Designing an antibody against a bacterial lipoyl-binding domain

The target is a bacterial lipoyl-binding domain-containing protein, possibly just one domain of it. Its site spans strands and loops, mixing hydrophobic side chains, exposed backbone and charged residues.

Target sequence: MSSAGQILVVVPDLGDSVTEATLTHWLAAVGTIVESGEAIAEVEAEKVNIEIPVDTRVRIDRHLVAEGDRVIIGAAIAEVTPVD

Starting antibody Fv: VH: DVQLQESGPSLVKPSQTLSLTCSVTGDSVRRGQWSWIRKFPGNRLEYMGYVYVIQPPYYNPSLKSRISITRDTSKNQYYLDLNSVTTEDTATYYCANNLQDYWGQGTLVTVSA VL: DIVLTQSPATLSVTPGNSVSLSCRASQSVGDVFHWYQQKSHESPRLLIKYASTLESGIPSRFSGSGSGTDFTLSINSVETEDFGMYFCQQMNLLPWTFGGGTKLEIK

Backbone model:
């Protein structure tokens, strides 16, 4: 079985009129496996906390931004590898 | 090794839909990232969009709502549909995986009356 | 969109000499930045990912450096098989964008 290469998680559409947020917490540590539907990070936009999930099972390879950083929609925040 | 191969028409008339297929061997389109990239005359590359296993698909805003990228896991293929083409859509179209680790050979599509 | 500006547009070199190709981003892209080679009549080939990580199977005469906005691809002792187009790409912010390319040609 060939292993999938690394791919990027980006900040998704966060809802109406939200264009930027602060990454407040990493919920998944580097090296851990996250299941489909689980959140890997929490961002704060306009005093609302929003979780960023993954839609399939992945291993977290790297965090590309630090807690406290400003992020915008479409910004790369993590490297992950899909796993079976 | 992963191999990607584009197929589809080489000539499309303006206002029609350009439809291309990428056939994948050596990996499954149900996981990873599967993208379309085009190269215009003059060597300008444009990232068109992707279908993704971990997040919803992405389409470059430059293509407005003309683009759709879909996949068929039973055939291990993914597809580009580009609606309402003009001569400005003449380019070599590539499919590519993940961080563009592998690219197809490219297919030249000419949009001409 | 993040604009990547590659320079020079064309670089003529005698085989055996070393060269550096520049790519500058209009805003920081961290190290989420890649280099590709495209030889005549071939598809692009990934050379370097994340600014400096050499892809498996790529000769060690290729190297990459830089972070943020200024990136360099270096080729030590250019070989005749190295002539062709070189493109940079950022993947830090969607839409992901490419530079306009540098043509490496025989002097």
């Amino acid at each position: 079985m060939s292993s999938a290469g690394q791919i990027l998680v980006v900040v998704p559409d966060l809802g109406d009129s939200v264009t930027e947020a602060t990454l407040t917490h990493w919920l998944a540590a580097v090296g851990t496996i996250v299941e489909s539907g689980e959140a890997i990070a929490e961002v704060e936009a306009e005093k609302v906390n929003i979780e960023i999930p993954v839609d399939t099972r992945v291993r977290i390879d790297r965090h590309l931004v630090a807690e406290g950083d400003r992020v915008i929609i479409g910004a790369a925040i993590a490297e992950v590898t899909p796993v079976d | 090794d992963v191999q990607l191969q584009e197929s589809g028409p080489s000539l499309v008339k303006p206002s029609q839909t350009l439809s291309l297929t990428c056939s994948v061997t050596g990996d499954s389109v149900r996981r990873g990232q599967w993208s379309w990239i085009r190269k215009f005359p003059g060597n300008r590359l444009e990232y068109m969009g992707y279908v993704y296993v971990i997040q919803p698909p992405y389409y470059n805003p430059s293509l407005k709502s003309r683009i759709s990228i879909t996949r068929d896991t039973s055939k291990n293929q993914y597809y580009l549909d580009l609606n309402s083409v003009t001569t400005e859509d003449t380019a070599t179209y590539y499919c590519a995986n993940n961080l563009q680790d592998y690219w197809g050979q490219g297919t030249l599509v000419t949009v001409s009356a | 969109d993040i604009v990547l500006t590659q320079s020079p547009a064309t670089l003529s070199v005698t085989p055996g000499n070393s060269v550096s190709l520049s790519c500058r981003a209009s805003q920081s892209v961290g190290d989420v930045f890649h280099w590709y080679q495209q030889k005549s009549h071939e598809s692009p080939r990934l050379l370097i990912k994340y600014a400096s990580t050499l892809e498996s199977g790529i000769p060690s005469r290729f190297s990459g450096s830089g972070s943020g906005t200024d990136f360099t691809l270096s080729i030590n002792s250019v070989e005749t098989e190295d002539f062709g187009m070189y493109f940079c790409q950022q993947m830090n912010l969607l839409p992901w964008t490419f530079g306009g390319g540098t043509k490496l040609e025989i002097k």

All structures and binding effects here are predictions from computer-built interfaces, not measurements. Numbering is sequential along each chain. Antibody residues are marked heavy or light; unmarked residues belong to the target. Each mutant is made from the best design so far, and only improvements are carried forward.

1. Problem: What's the verdict on heavy Arg31Tyr, heavy Tyr52Gln and light Asn92Phe? The old residues contact, respectively, Asp84, Ile7 and Leu8, and the Ala76 backbone. Solution: Favourable: predicted binding improves greatly, and all three are kept. Heavy Tyr31 packs against Pro82 and hydrogen-bonds to Asp84, heavy Gln52 retains a bond to the Leu8 backbone, and light Phe92 adds contact with Ala75. The new packing may help, though no substitution can be credited alone.

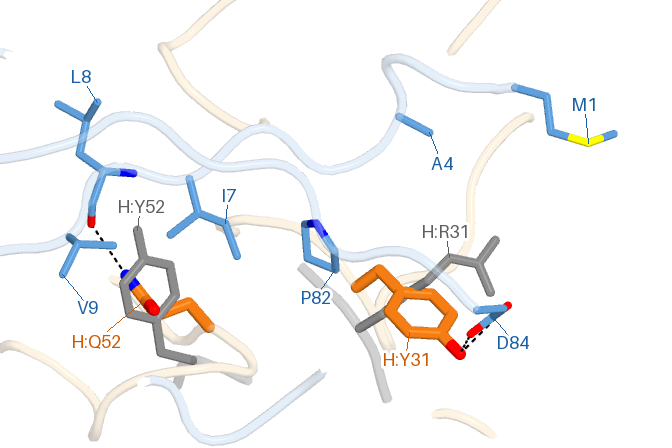
Heavy Arg31Tyr and Tyr52Gln near Ile7, Leu8, Pro82 and Asp84, with old side chains gray, new ones orange and target residues blue. The close-ups each come from a single predicted structure, whose polar contacts are dashed; the text follows the consensus of the predictions, so the two can differ.

2. Problem: How should light Tyr50Leu with light Leu93Phe rank against the best design so far? The tyrosine lies against Arg62 and Leu64 and hydrogen-bonds to Glu79; the leucine covers Ile72, Gly74 and Ala75. Solution: Below it in predicted binding. Light Leu50 only rests against Glu79, and light Phe93 loses Gly74. Either loss could matter.

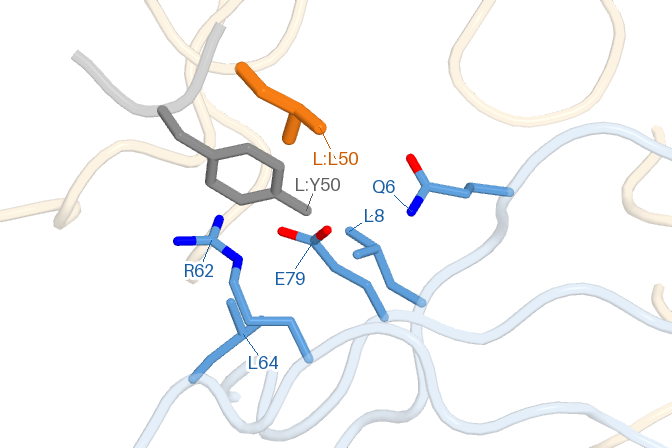
Light Tyr50Leu near Arg62, Leu64 and Glu79.

3. Problem: Would heavy Arg30Tyr, heavy Gln33Tyr and light Leu94Ile make the binder better? The arginine has no stable contact, the glutamine grazes Gln6 to Leu8, and the leucine contacts Val10 and Gly74. Solution: Probably not; it looks far worse in the model. Heavy Tyr33 bonds to the Leu8 backbone while heavy Gln52 stops doing so, and light Ile94 loses Val10. The larger ring at heavy 33 may crowd its neighbours.

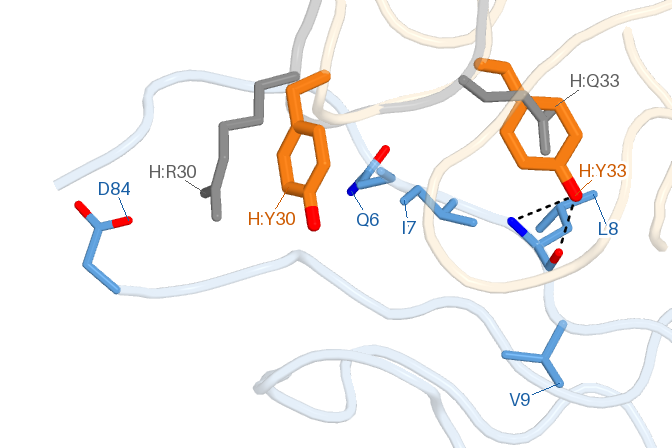
Heavy Gln33Tyr and Arg30Tyr with Ile7, Leu8 and Asp84.

4. Problem: What's the verdict on heavy Tyr31Thr and light Phe92Tyr? The old rings contact Pro82 and Asp84, and Ala75, respectively. Solution: Neutral. Predicted binding is about unchanged. Heavy Thr31 merely brushes Pro82, while light Tyr92 preserves the Ala75 packing and Ala76 backbone bond. The ring at heavy 31 seems dispensable.

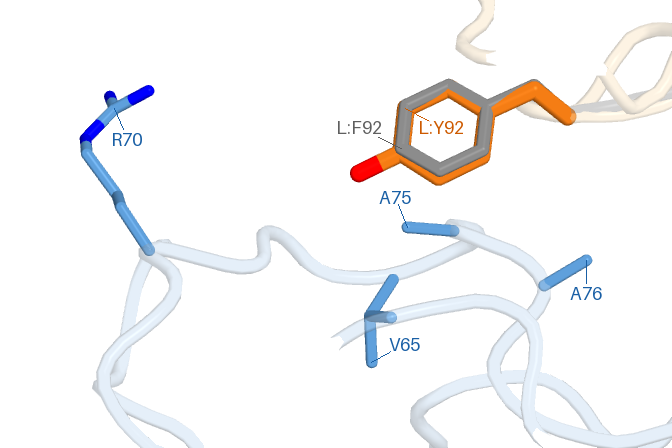
Light Phe92Tyr near Val65, Ala75 and Ala76.

5. Problem: Where should heavy Tyr50Ser with light Tyr50Arg rank? The heavy tyrosine grazes Val10; the light one contacts Arg62, Leu64 and Glu79. Solution: About level with the best design so far in modelled binding. Heavy Ser50 has no lasting contact. Light Arg50 hydrogen-bonds to Gln6 and forms a salt bridge with Glu79, perhaps offsetting lost packing and repulsion from Arg62.

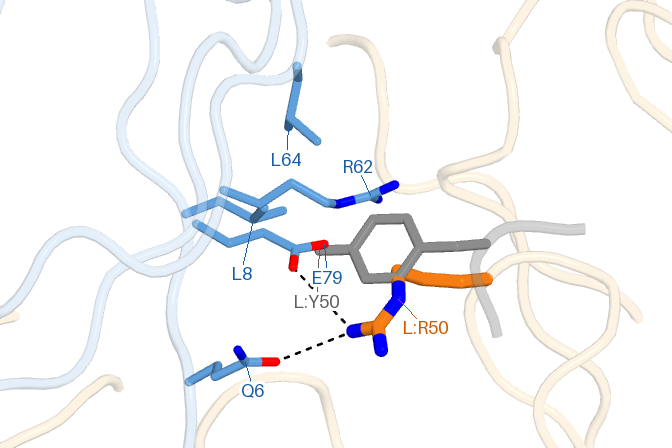
Light Tyr50Arg near Gln6, Arg62 and Glu79.

6. Problem: Would heavy Asn98His and light Phe92Leu improve the binder? The asparagine touches Gly5 and Gln6, and the phenylalanine ring touches Ala75. Solution: Probably not; predicted binding is weaker. Heavy His98 hydrogen-bonds to Glu79 and the Ser3 and Gln6 backbones, but light Leu92 loses Ala75 and heavy Leu99 loses Leu8. Polar groups must shed water to pair, so the new bonds may not repay the lost packing.

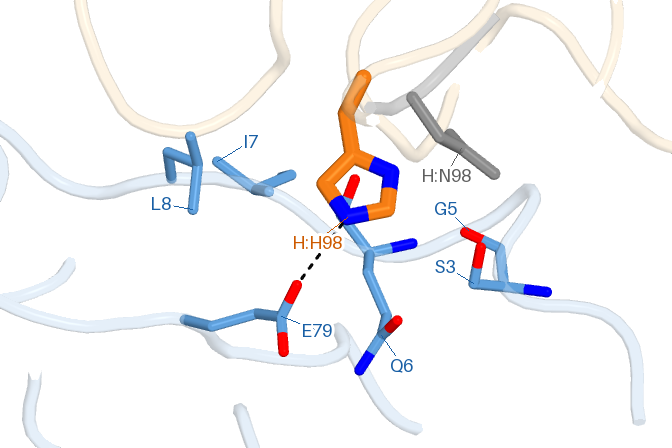
Heavy Asn98His near Ser3, Gln6 and Glu79.

7. Problem: What's the verdict on heavy Gly32Ser and heavy Ile54Pro? The glycine skims Gly5 to Ile7 and Pro82; the isoleucine sits against Ile7, Val54 and Thr56. Solution: Unfavourable, with much weaker predicted binding. The antibody shifts, with heavy Ser32 bonding to the Gly5 backbone and heavy Pro54 touching Asp55. Replacing flexible glycine or introducing rigid proline could distort these loops.

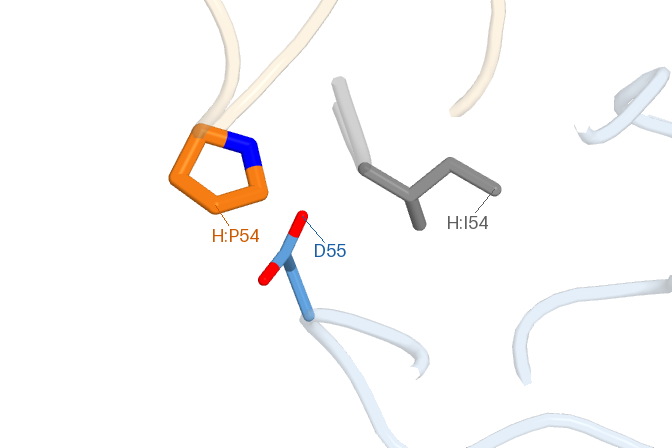
Heavy Ile54Pro beside Asp55, with the old binder overlaid on the new pose.

8. Problem: How should heavy Gln55Ile, heavy Asn98Trp and light Tyr50Met rank together? The glutamine contacts Val9 and Val10, the asparagine Gly5 and Gln6, and the tyrosine Arg62, Leu64 and Glu79. Solution: Far below the best design so far in predicted binding. The mutant cannot be placed reliably on the target, so contacts cannot explain the result.

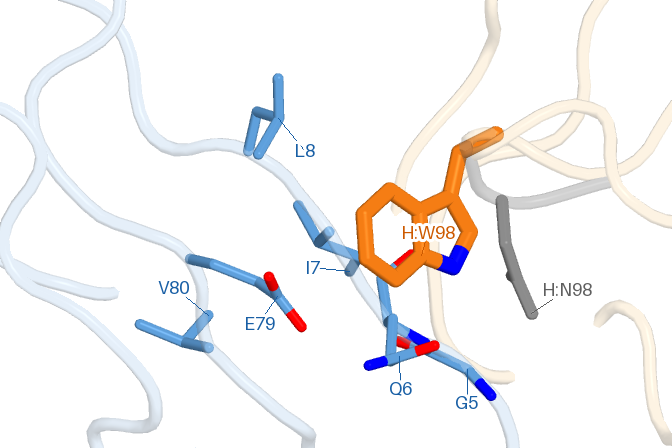
Heavy Asn98Trp near Gln6, Leu8 and Glu79, overlaid on the earlier design's pose.

9. Problem: Would heavy Gln33Gly, heavy Ile54Val and light Leu93Arg help? The glutamine grazes Gln6 to Leu8, the isoleucine contacts Ile7, Val54 and Thr56, and the leucine covers Ile72, Gly74 and Ala75. Solution: Probably not; computed binding looks worse. Heavy Val54 trades Thr56 for Val80 and a backbone bond with Asp55. Light Arg93 loses Gly74 and heavy Gln52 its Leu8 bond, which may outweigh those gains.

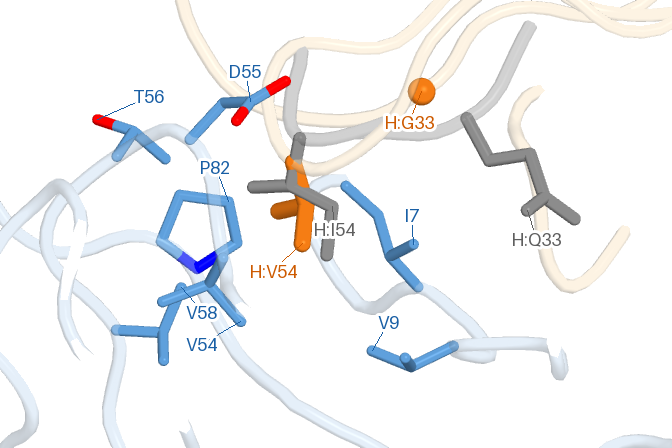
Heavy Ile54Val and Gln33Gly near target Ile7, Val54, Asp55 and Thr56.

10. Problem: What's the verdict on heavy Ile54Lys and light Gly30Lys? The isoleucine contacts Ile7, Val54 and Thr56; the glycine has no regular partner. Solution: Favourable: predicted binding improves, and both are kept. Heavy Lys54 hydrogen-bonds to the Asp55 backbone, light Lys30 forms a salt bridge with Asp69, and heavy Val2 and Asp27 reach Ala4. Positive charge plausibly suits this acidic target, though neither lysine is tested alone.

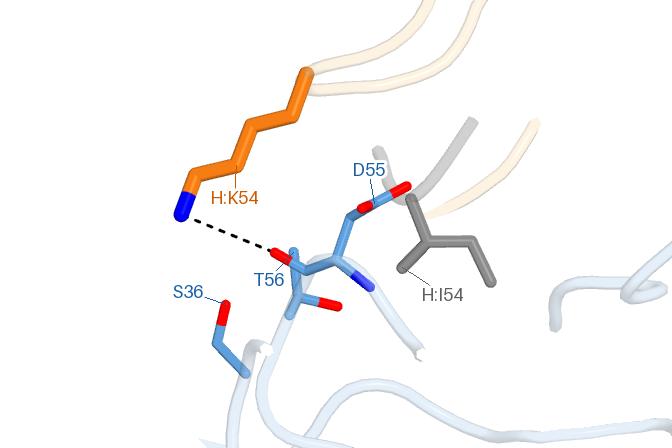
Heavy Ile54Lys near Ser36, Asp55 and Thr56, with the old binder overlaid on the new pose.

11. Problem: Where should heavy Gln55His with light Leu94Val rank? The glutamine now hydrogen-bonds to Asp55; the leucine contacts Val10 and Gly74. Solution: Roughly level with the best design so far in predicted binding. Heavy His55 hardly reaches Asp55, and light Val94 loses Val10 but keeps its packing and backbone bond with Gly74. The Asp55 and Val10 contacts appear expendable.

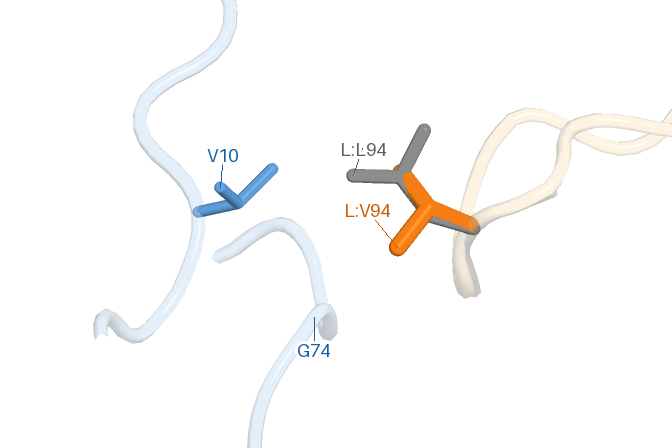
Light Leu94Val near Val10 and Gly74.

12. Problem: Would light Tyr50Phe and light Leu94Gly make the binder better? Besides packing, the tyrosine hydrogen-bonds to Glu79, and the leucine's backbone to Gly74. Solution: Probably not; modelled binding looks far worse. Light Phe50 keeps its packing but lacks the hydroxyl for Glu79, while light Gly94 scarcely meets Gly74. Either missing hydrogen bond, or a floppier loop, could be responsible.

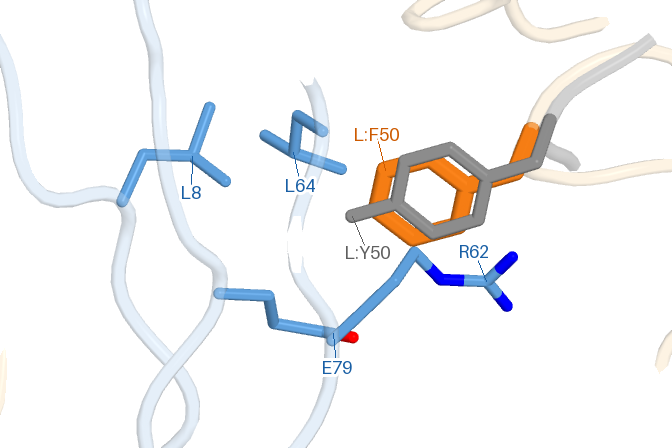
Light Tyr50Phe near Arg62, Leu64 and Glu79.

13. Problem: What's the verdict on heavy Asn97His and heavy Leu99Phe? The asparagine bonds to the Ala4 backbone; the leucine touches Gln6 and Glu79. Solution: Unfavourable, with weaker binding expected. Heavy Phe99 adds Leu8 contact, but heavy His97 bonds to Gly5 instead, and heavy Asp27 also loses its Ala4 bond. The larger rings may unsettle the fit around the target's N-terminus.

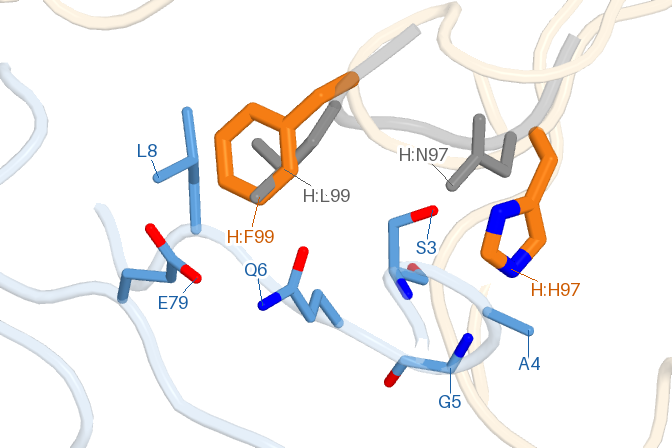
Heavy Leu99Phe and Asn97His near Ala4, Gly5, Leu8 and Glu79.

14. Problem: How should heavy Gly32Thr with light Phe92Asn rank? The glycine skims Gly5 to Ile7 and Pro82; the phenylalanine now covers Val65 and Ala75. Solution: Far below the best design so far in computed binding. Heavy Thr32 makes only glancing contacts, and light Asn92 keeps just the Ala76 backbone bond. Lost hydrophobic packing and a strained heavy loop are both plausible causes.

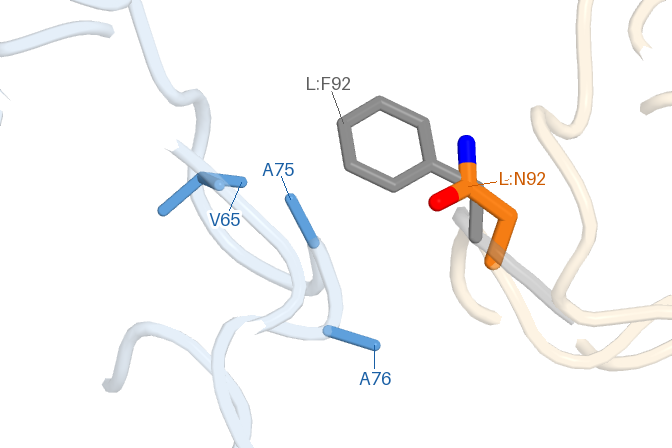
Light Phe92Asn near Val65, Ala75 and Ala76.

15. Problem: Would heavy Gly32Pro, heavy Asn97Leu and light Phe92Arg help? The glycine brushes Gly5 to Ile7 and Pro82, the asparagine holds Ala4, and the phenylalanine covers Val65 and Ala75. Solution: Probably not; predicted binding is far worse. The antibody repositions, with heavy Pro32 against Ile7 and Pro82. Heavy Leu97 releases Ala4 and light Arg92 loses the ring's packing; these losses and a stiffer loop may all contribute.

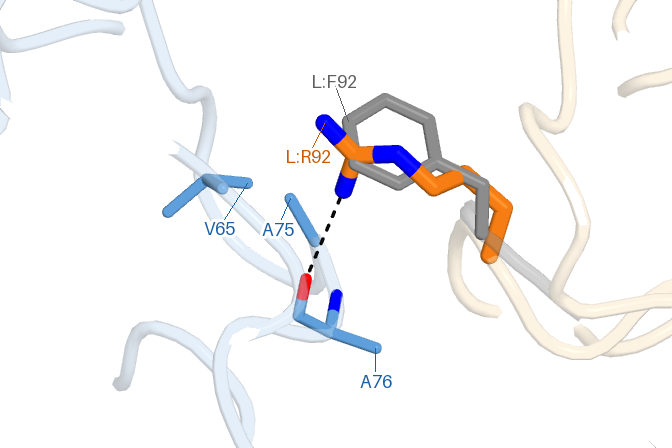
Light Phe92Arg near Val65, Ala75 and Ala76.

16. Problem: What's the verdict on heavy Val29Ile, heavy Tyr31Arg and heavy Asn98Leu? The valine has no stable contact, the tyrosine rests on Pro82, and the asparagine grazes Gln6 and Leu8. Solution: Neutral. Expected binding hardly changes. Heavy Arg31 keeps Pro82 and pairs with Asp84, while the other two make no lasting contact. Lost Ala4 contacts elsewhere may cancel any gain from the salt bridge.

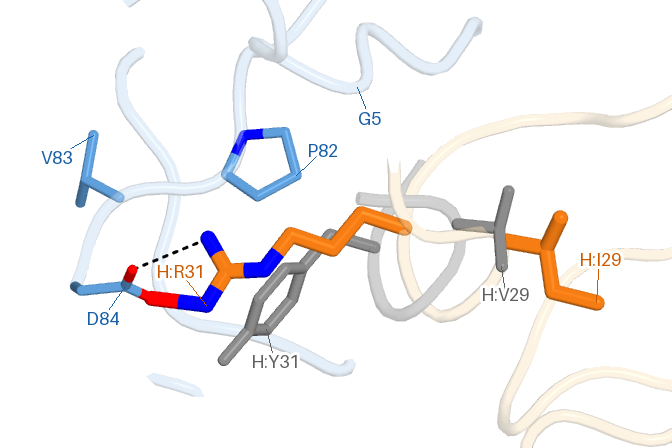
Heavy Tyr31Arg and Val29Ile with Gly5, Pro82 and Asp84.

17. Problem: Where should heavy Tyr31Lys with heavy Trp34Val rank? The old residues touch Pro82 and Ala4, respectively. Solution: About level with the best design so far in predicted binding. Both contacts disappear, but heavy Lys31 forms a salt bridge with Asp84 that may compensate.

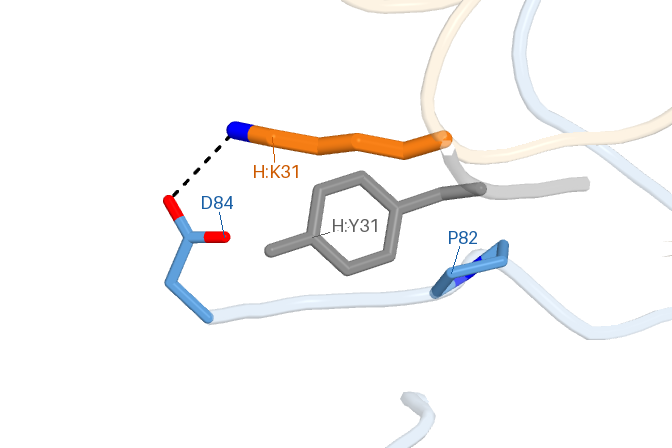
Heavy Tyr31Lys near Pro82 and Asp84.

The best design overall is mutant 10, carrying heavy Arg31Tyr, Tyr52Gln and Ile54Lys with light Gly30Lys and Asn92Phe. Its interface is modelled confidently, and it is predicted to bind far better than the start.

Final sequences: VH: DVQLQESGPSLVKPSQTLSLTCSVTGDSVRYGQWSWIRKFPGNRLEYMGYVQVKQPPYYNPSLKSRISITRDTSKNQYYLDLNSVTTEDTATYYCANNLQDYWGQGTLVTVSA VL: DIVLTQSPATLSVTPGNSVSLSCRASQSVKDVFHWYQQKSHESPRLLIKYASTLESGIPSRFSGSGSGTDFTLSINSVETEDFGMYFCQQMFLLPWTFGGGTKLEIK

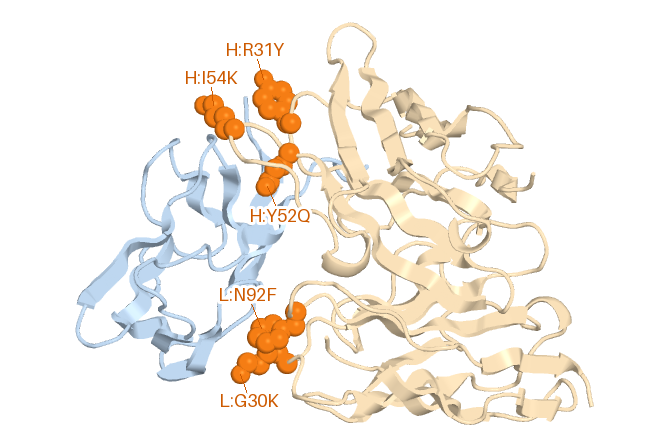
The final complex, with the target pale blue, the binder pale orange and side chains that differ from the start as orange spheres.

Because substitutions always come in groups, each position's preference is an inference. On the light chain, the predictions favour an aromatic ring at 92 over Val65 and Ala75, leucine at 93, leucine or valine at 94 with its backbone paired to Gly74, and a donor at 50 that can bond to Glu79. They also favour lysines at light 30 and heavy 54 together, near Asp69 and Asp55.

On the heavy chain, they favour keeping glycine at 32, glutamine at 33 beside the Leu8 backbone, asparagine at 97 against Ala4, and leucine at 99, while 31 accepts varied side chains. They argue against any side chain at heavy 32, rings at heavy 97 to 99, glycine at light 94, and extra contacts gained at the cost of established ones.